Student: The target is the PTS system ascorbate-specific transporter subunits IICB, from Bacillaceae, and the binder is a nanobody. Each chain is numbered sequentially from its first residue.
Target sequence: MKKVLVVCSGGLGTSLVLKLQVKQHFHEWELDDVIVEQSDVSAASFMKADLIIGAKQVVQHLQVKETEILGLSFIADRALVKESLENANTVKRWRERV
Starting binder sequence: QVQLVESGGGLVQAGGSLRLSCAASGSTSSIDANGWYRQAPGKERELVAAINWSASKIYYADSVKGRFTISRDNAKNTVYLQMNSLKPEDTAVYYCAADSDRYNKLYWGQGTQVTVSS

Co-folded model of the target and the binder:
Amino acid sequence: MKKVLVVCSGGLGTSLVLKLQVKQHFHEWELDDVIVEQSDVSAASFMKADLIIGAKQVVQHLQVKETEILGLSFIADRALVKESLENANTVKRWRERV
Amino acid sequence: QVQLVESGGGLVQAGGSLRLSCAASGSTSSIDANGWYRQAPGKERELVAAINWSASKIYYADSVKGRFTISRDNAKNTVYLQMNSLKPEDTAVYYCAADSDRYNKLYWGQGTQVTVSS
């Protein structure tokens, strides 16, 4: 099962926009089997996921075994979100179909 | 499972207004959030506004803040985008999206053209 957690600090609309952008990019890359869920930072270390993405200041201290963590400097920058996902080792492995 | 139909697009002069509607049908109780995206020719589709089911969380892109308003009428399963003070750079195909965690899917409408002449 492929799972991404979008982690917020309780931020209002910014966690919603990040979740929607992640789902948009995965759909465009034909990764429709990936589950994308929102989580707060306190719950994220108790949840199983392949990838965690969120604002750098929110996620930079998370250490979750076997989970790749992407910290973004500007969560609303759609080009930065796309670039960070494209360069993630987890996403690269999912996009390789051999 | 969820079908989305946009309406309300058209041609308008700069400074004018349009109201877009997005009617949802099917498994509408599965919808957790809605978004309006736009795509101008040669550009990537961008998120313009988003709203969750309860309307407690709302997002606007900086380029539209103060001019556009997203709203929802859950009794009608319809989401709106009120677009005021339109500029030529707002010209794009506007897409409605619905997000469902239950079905792990982002549903899309077919788009409605908005053209703002100077």
No binding has been tested in the laboratory; structures and effects on affinity alike are computed by models.

Student: The first trial replaces the binder's Lys57, in CDR2, with Met. Explain whether the Lys57 to Met variant gains or loses affinity for the target compared with the parent, which here is the starting design.

Tutor: Neither; predicted affinity is conserved, and the parent stays as it is. Met gives up lysine's positive charge but keeps a long, flexible side chain. The model can't place either version reliably on the target, so there are no contacts to explain the tie. At most, I infer that a positive charge at 57 isn't something this binder depends on.

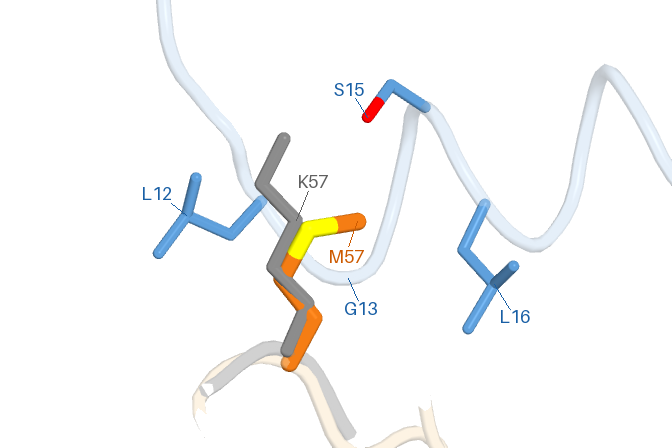
Close-up of Lys57 to Met near the target's Leu12, Gly13, Ser15 and Leu16, with the old side chain in gray, the new one in orange and the target's residues in blue. Dashes in these pictures mark polar contacts in a single prediction; the text counts only contacts that most of the models share.

Student: Next is Leu106 to His, near the end of CDR3. Could I trouble you to assess whether it turns the parent into a better or a worse binder?

Tutor: A worse binder, by prediction, so Leu106 stays. The replacement trades a greasy side chain for a polar ring. That would cost affinity if position 106 sits against a nonpolar surface, but this is an inference from chemistry alone. Neither version has a dependable predicted placement, so no contact can be named.

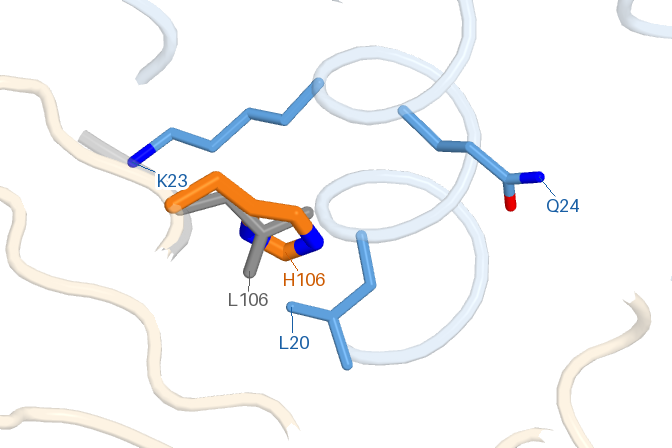
Close-up of Leu106 to His, with the target's Leu20, Lys23 and Gln24.

Student: The third trial makes two CDR3 replacements together, Asp99 to Glu and Asn104 to Ser. How do they alter the way the binder recognises the target?

Tutor: Predicted recognition worsens, and the parent is kept. Glu preserves the negative charge of Asp but is longer; Ser stays polar but is shorter than Asn. Because they come together, neither can be blamed separately. The modelled complex is still too uncertain to show what either residue touches.

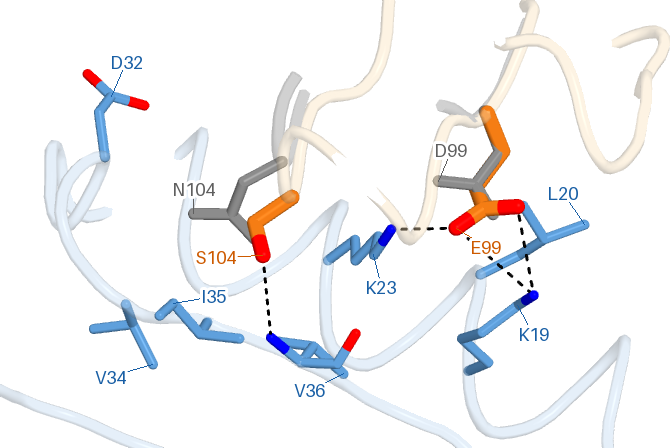
Close-up of Asp99 to Glu and Asn104 to Ser, with the target's Lys19, Leu20, Lys23, Asp32, Val34, Ile35 and Val36.

Student: Now Asp99 to Lys together with Lys105 to Phe, also in CDR3. Does this pair confer improved recognition of the target?

Tutor: No, recognition is predicted to worsen, so both original residues remain. Position 99 goes from negative to positive, while 105 loses a positive charge and gains an aromatic ring. The charge reversal is a plausible cause, since the target carries many lysines, but the trial can't separate it from the change at 105. Contacts don't help, as neither version is placed with confidence.

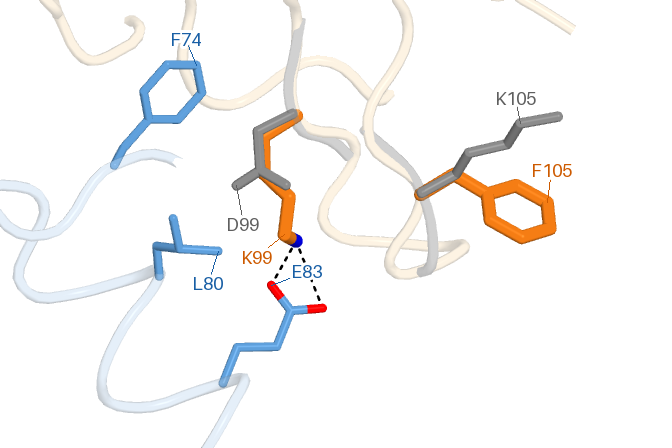
Close-up of Asp99 to Lys and Lys105 to Phe, with the old binder laid onto the new pose and the target's Phe74, Leu80 and Glu83 drawn.

Student: The fifth trial pairs Lys57 to Gln in CDR2 with Lys105 to Tyr in CDR3. Is this a worse binder than the parent?

Tutor: Yes, it is expected to bind worse, and the parent stands. Both replacements remove a positive charge. Losing the one at 57 was harmless when Met took its place, but that doesn't clear Gln, which is a different side chain. So the fault may lie at 57, at 105 or in the combination, and no reliable interface is available to decide.

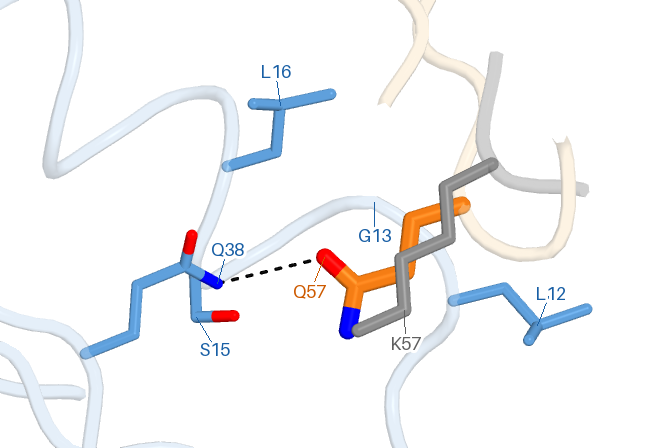
Close-up of Lys57 to Gln, with the target's Leu12, Gly13, Ser15, Leu16 and Gln38.

Student: Asp99 to Glu returns, this time alone. Explain whether this variant gains or loses affinity compared with the parent.

Tutor: It loses predicted affinity, and Asp99 is retained. This isolates one half of the earlier pair: Asp99 to Glu is unfavorable even without Asn104 to Ser, although the effect of that Ser remains unknown. The charge is the same in both residues, so I infer that the extra length of Glu matters. The models give no trustworthy contacts to confirm it.

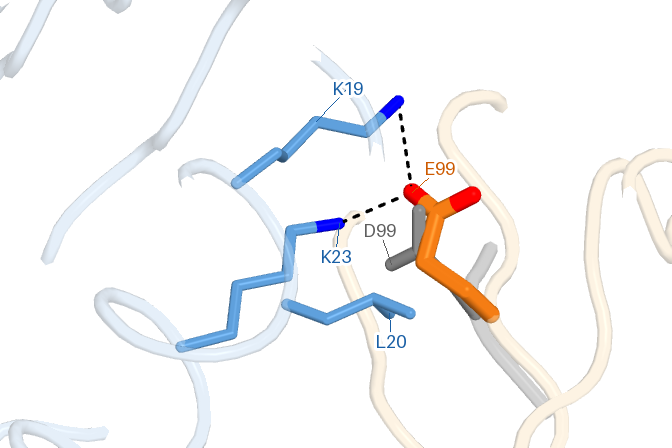
Close-up of Asp99 to Glu, with the target's Lys19, Leu20 and Lys23.

Student: Staying at that position, could I trouble you to assess whether Asp99 to His makes a better or a worse binder?

Tutor: A worse binder, according to the prediction, so the parent still carries Asp99. His is bulkier than Asp and lacks its negative charge. Taken with the Glu result, this suggests that position 99 needs both the charge and the compact size of Asp. That remains an inference, because the binding arrangement is still unresolved.

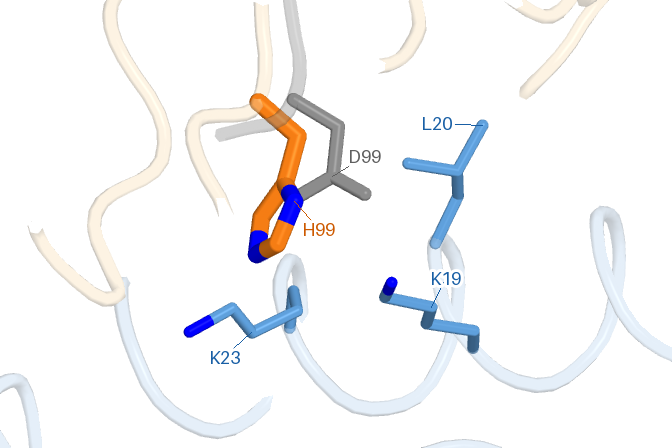
Close-up of Asp99 to His, with the target's Lys19, Leu20 and Lys23.

Student: Back to CDR2, with Lys57 to Glu. How does that alter the way the binder recognises the target?

Tutor: Predicted recognition improves, and this variant becomes the parent. The model now places Glu57 at the edge of the interface, only lightly touching the target's Gly11, Leu12, Gly13, Ser15 and Leu16. None of these carries an opposite charge, so there is no salt bridge to credit. Reversing the charge may suit the lysine-rich target more generally, but the contacts themselves don't account for the gain.

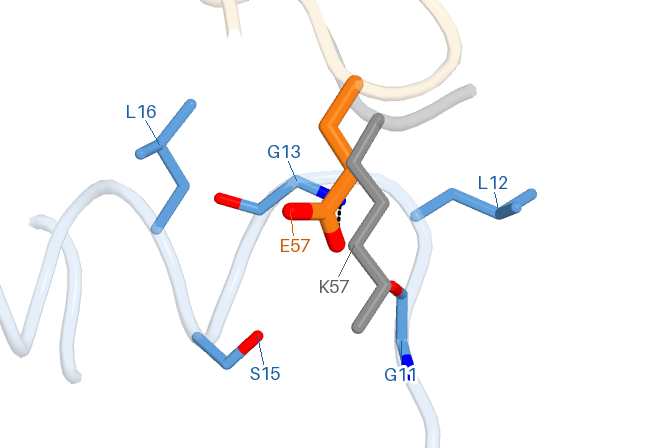
Close-up of Lys57 to Glu, with the target's Gly11, Leu12, Gly13, Ser15 and Leu16.

Student: With Glu57 now in the parent, the next replacement is Asp99 to Trp. Does it confer improved recognition of the target?

Tutor: No, recognition is predicted to become far worse, and Asp99 stays. The parent's model now shows what this residue does: it forms salt bridges with the target's Lys19 and Lys23 and lies against Leu20 and Lys23. Trp has no charge to offer those lysines and is much larger, which probably explains the damage. With Trp in place, the model no longer finds a dependable arrangement.

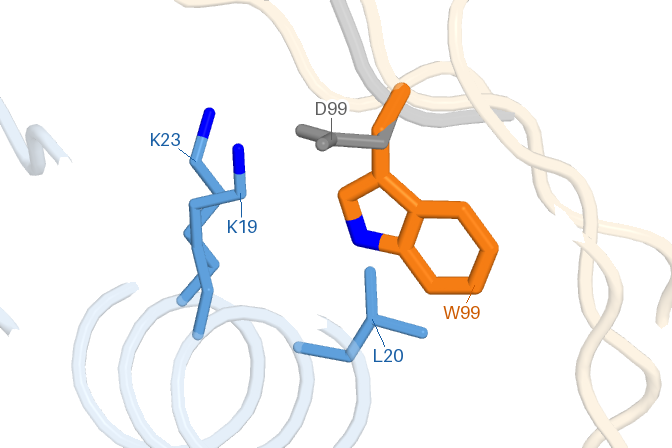
Close-up of Asp99 to Trp, with the target's Lys19, Leu20 and Lys23.

Student: Position 57 again, now Glu57 to Leu. Is this a worse binder than the parent?

Tutor: Yes, it is predicted to bind worse, so Glu57 is kept. Leu might seem a natural neighbor for the target's Leu12 and Leu16, but Glu57 only grazes that region, along with Gly11, Gly13 and Ser15. The Leu variant has no reliable placement. A benefit from the negative charge fits both this loss and the gain from Lys to Glu, though the light contacts don't show how it would work.

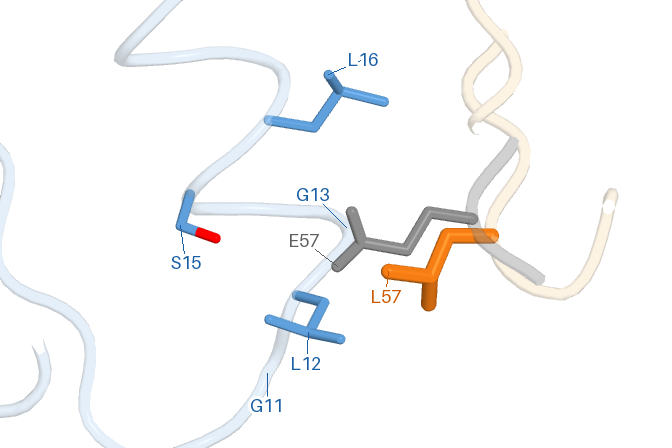
Close-up of Glu57 to Leu, with the target's Gly11, Leu12, Gly13, Ser15 and Leu16.

Student: The next trial is Asn104 to Asp in CDR3. Explain whether the variant gains or loses affinity compared with the parent.

Tutor: It loses affinity, and by a large margin in the prediction; Asn104 remains. In the parent, the Asn104 side chain hydrogen-bonds to the backbone of the target's Val34 and Val36 and rests against Ile35. Asp is similar in size but negatively charged, and the target has Asp32, Asp33 and Glu37 close by in sequence. Repulsion is a reasonable inference. The modelled interface is no longer dependable after the change.

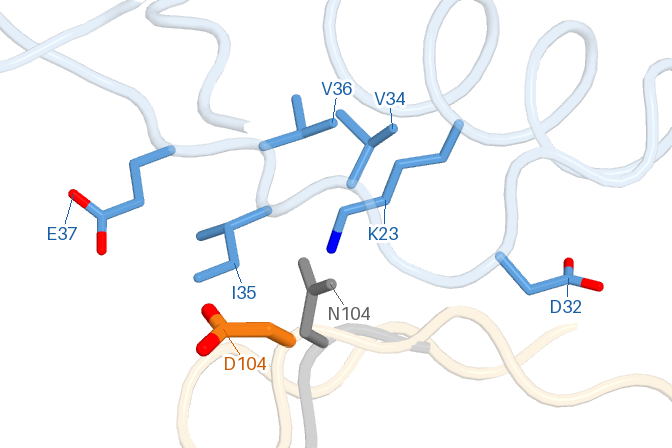
Close-up of Asn104 to Asp, with the target's Lys23, Asp32, Val34, Ile35, Val36 and Glu37.

Student: What about Asn104 to Val at the same position? Could I trouble you to assess whether it makes a better or a worse binder?

Tutor: A better binder, by prediction, and the new parent. Val104 gives up the side-chain hydrogen bonds to Val34 and Val36, but it packs against the target's Lys23, Phe26, His27, Asp32 and Val34. A small nonpolar side chain seems to suit this partly greasy pocket.

The rest of CDR3 shifts too. Binder Asp101 loses salt bridges with Lys19 and Lys23, but its backbone now hydrogen-bonds to Lys23. Tyr103 also gains a backbone hydrogen bond to Lys23, and Arg102 gains a backbone-to-backbone one with Val36. Trp108 no longer packs against Gln24. The predicted gain therefore goes with a rearranged loop, not just one new contact.

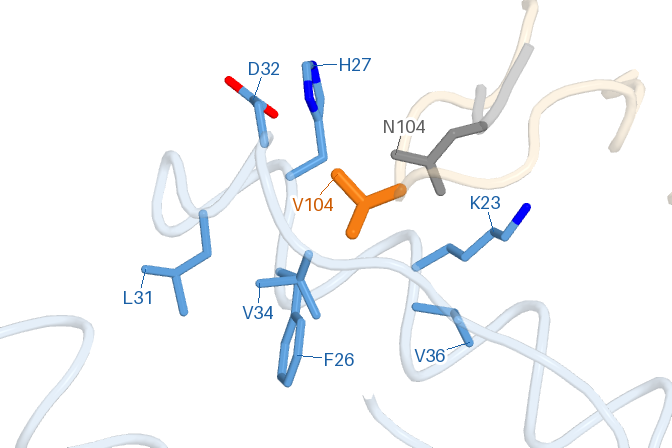
Close-up of Asn104 to Val, with the old binder laid onto the new pose and the target's Lys23, Phe26, His27, Leu31, Asp32, Val34 and Val36 drawn.

Student: Now two CDR3 replacements at once, Asp99 to Tyr and Tyr103 to Asp. How do they alter the way the binder recognises the target?

Tutor: Predicted recognition worsens greatly, and the parent is unchanged. There, Asp99 holds its salt bridges with Lys19 and Lys23, while Tyr103 packs against the target's Asp33, Val34 and Ile35 and hydrogen-bonds to Lys23 through its backbone. The pair removes a negative charge facing lysines and puts one near an aspartate, a likely mismatch on both counts. How much each contributes can't be told, and the new variant has no credible placement.

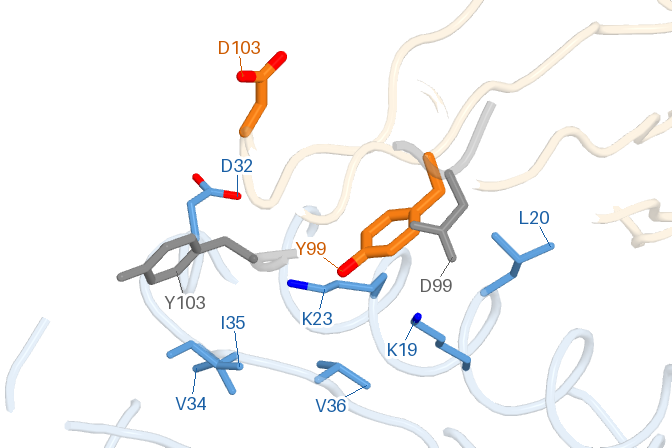
Close-up of Asp99 to Tyr and Tyr103 to Asp, with the target's Lys19, Leu20, Lys23, Asp32, Val34, Ile35 and Val36.

Student: The next pair is Asn52 to Ser in CDR2 and Arg102 to Leu in CDR3. Does it confer improved recognition of the target?

Tutor: No, recognition is predicted to worsen, so Asn52 and Arg102 stay. The contacts hardly explain it. Residue 52 grazes the target's Leu16 before and after, and residue 102 keeps its backbone-to-backbone hydrogen bond with Val36. The framework's Arg45 even gains a backbone hydrogen bond to the target's Arg78. Loss of the positive charge at 102 may matter, with the target's Glu37 nearby, but the trial doesn't isolate it.

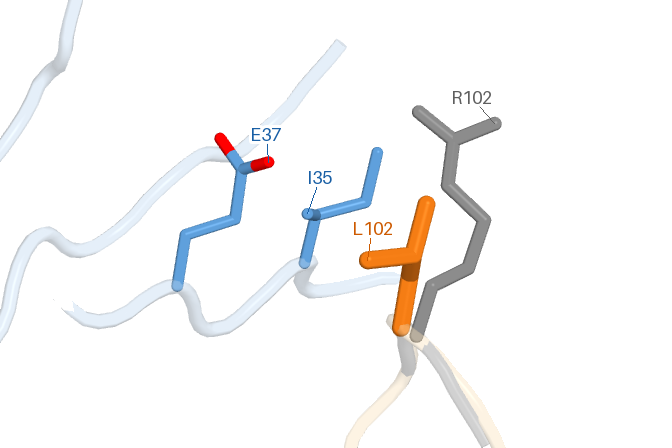
Close-up of Arg102 to Leu, with the target's Ile35 and Glu37.

Student: Then Asp101 to Gln, in the middle of CDR3. Is this a worse binder than the parent?

Tutor: Yes, it is predicted to bind far worse, and Asp101 is kept. The backbone hydrogen bond from 101 to the target's Lys23 disappears, leaving Gln101 with only faint contact with Lys23 and Ile35. Neighboring Tyr103 also loses its packing on Asp33, Val34 and Ile35. A new salt bridge between the binder's own Asp32 and the target's Lys19 doesn't make up for this. The longer Gln side chain may disturb the loop.

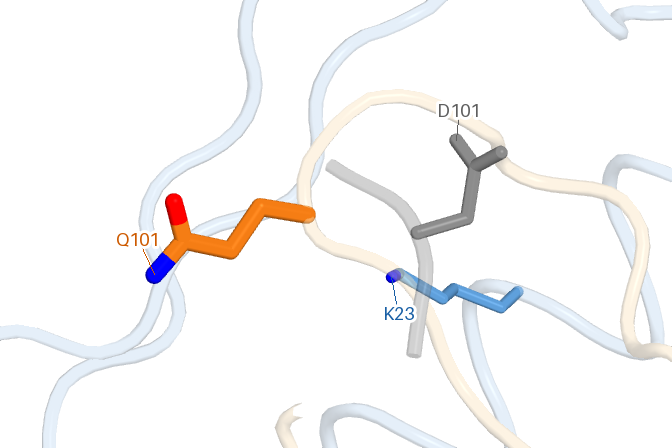
Close-up of Asp101 to Gln, with the target's Lys23.

Student: Another pair: Trp53 to Ser in CDR2 and Asp101 to Ser in CDR3. Explain whether this variant gains or loses affinity compared with the parent.

Tutor: It gains predicted affinity and becomes the parent. Ser101 keeps the backbone hydrogen bond to the target's Lys23 that Gln101 lost, and its small size may be why the loop tolerates it. Residue 53 has no steady contact with the target either before or after. The contacts therefore show what is preserved, not where the gain comes from, and the two replacements can't be credited separately.

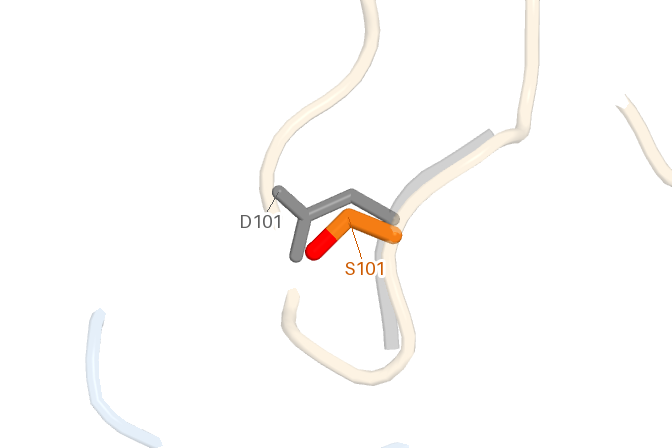
Close-up of Asp101 to Ser, with no target residue close enough to be drawn.

Student: Which design is the best overall?

Tutor: It is this latest parent, which combines Lys57 to Glu, Asn104 to Val, Trp53 to Ser and Asp101 to Ser. It is predicted to bind far better than the starting design, and its modelled interface is moderately confident.
Final binder sequence: QVQLVESGGGLVQAGGSLRLSCAASGSTSSIDANGWYRQAPGKERELVAAINSSASEIYYADSVKGRFTISRDNAKNTVYLQMNSLKPEDTAVYYCAADSSRYVKLYWGQGTQVTVSS

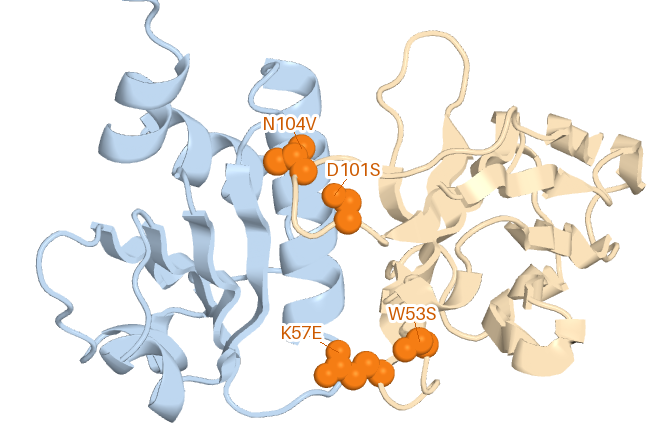
The whole final complex, with the target in pale blue, the binder in pale orange and the side chains that differ from the start as orange spheres.

Student: So what does this target want from a binder?

Tutor: The predictions favor a CDR3 that meets the target's lysines with a compact negative charge and its Val34 region with a small nonpolar side chain. Asp99 is the clearest anchor, bridging Lys19 and Lys23. Glu, His and Trp each do worse there alone, and Lys and Tyr do worse within pairs. At 104, Val is favored over Asn, and Asp is to be avoided; Ser was tried only alongside a harmful change.

At 101, keep the backbone hydrogen bond to Lys23. Ser is compatible with it, while Gln is strongly disfavored. Tyr103 packs on Asp33, Val34 and Ile35, so an aromatic residue looks suitable and an acidic one risky, though that was tested only in a pair. Arg102 pairs with Glu37 in the final model, which favors a positive charge, again without an isolated test. Leu106 packs on Lys23, and polar His is disfavored there.

Outside CDR3, Glu57 is favored over Lys and Leu, for reasons the contacts leave open. The framework helps too: Glu44 forms salt bridges with the target's Arg78 and Lys82, and Leu47 packs on Leu20. Overall, the predictions favor acidic side chains facing the target's basic residues, and advise against bulk at 99 or a negative charge at 104.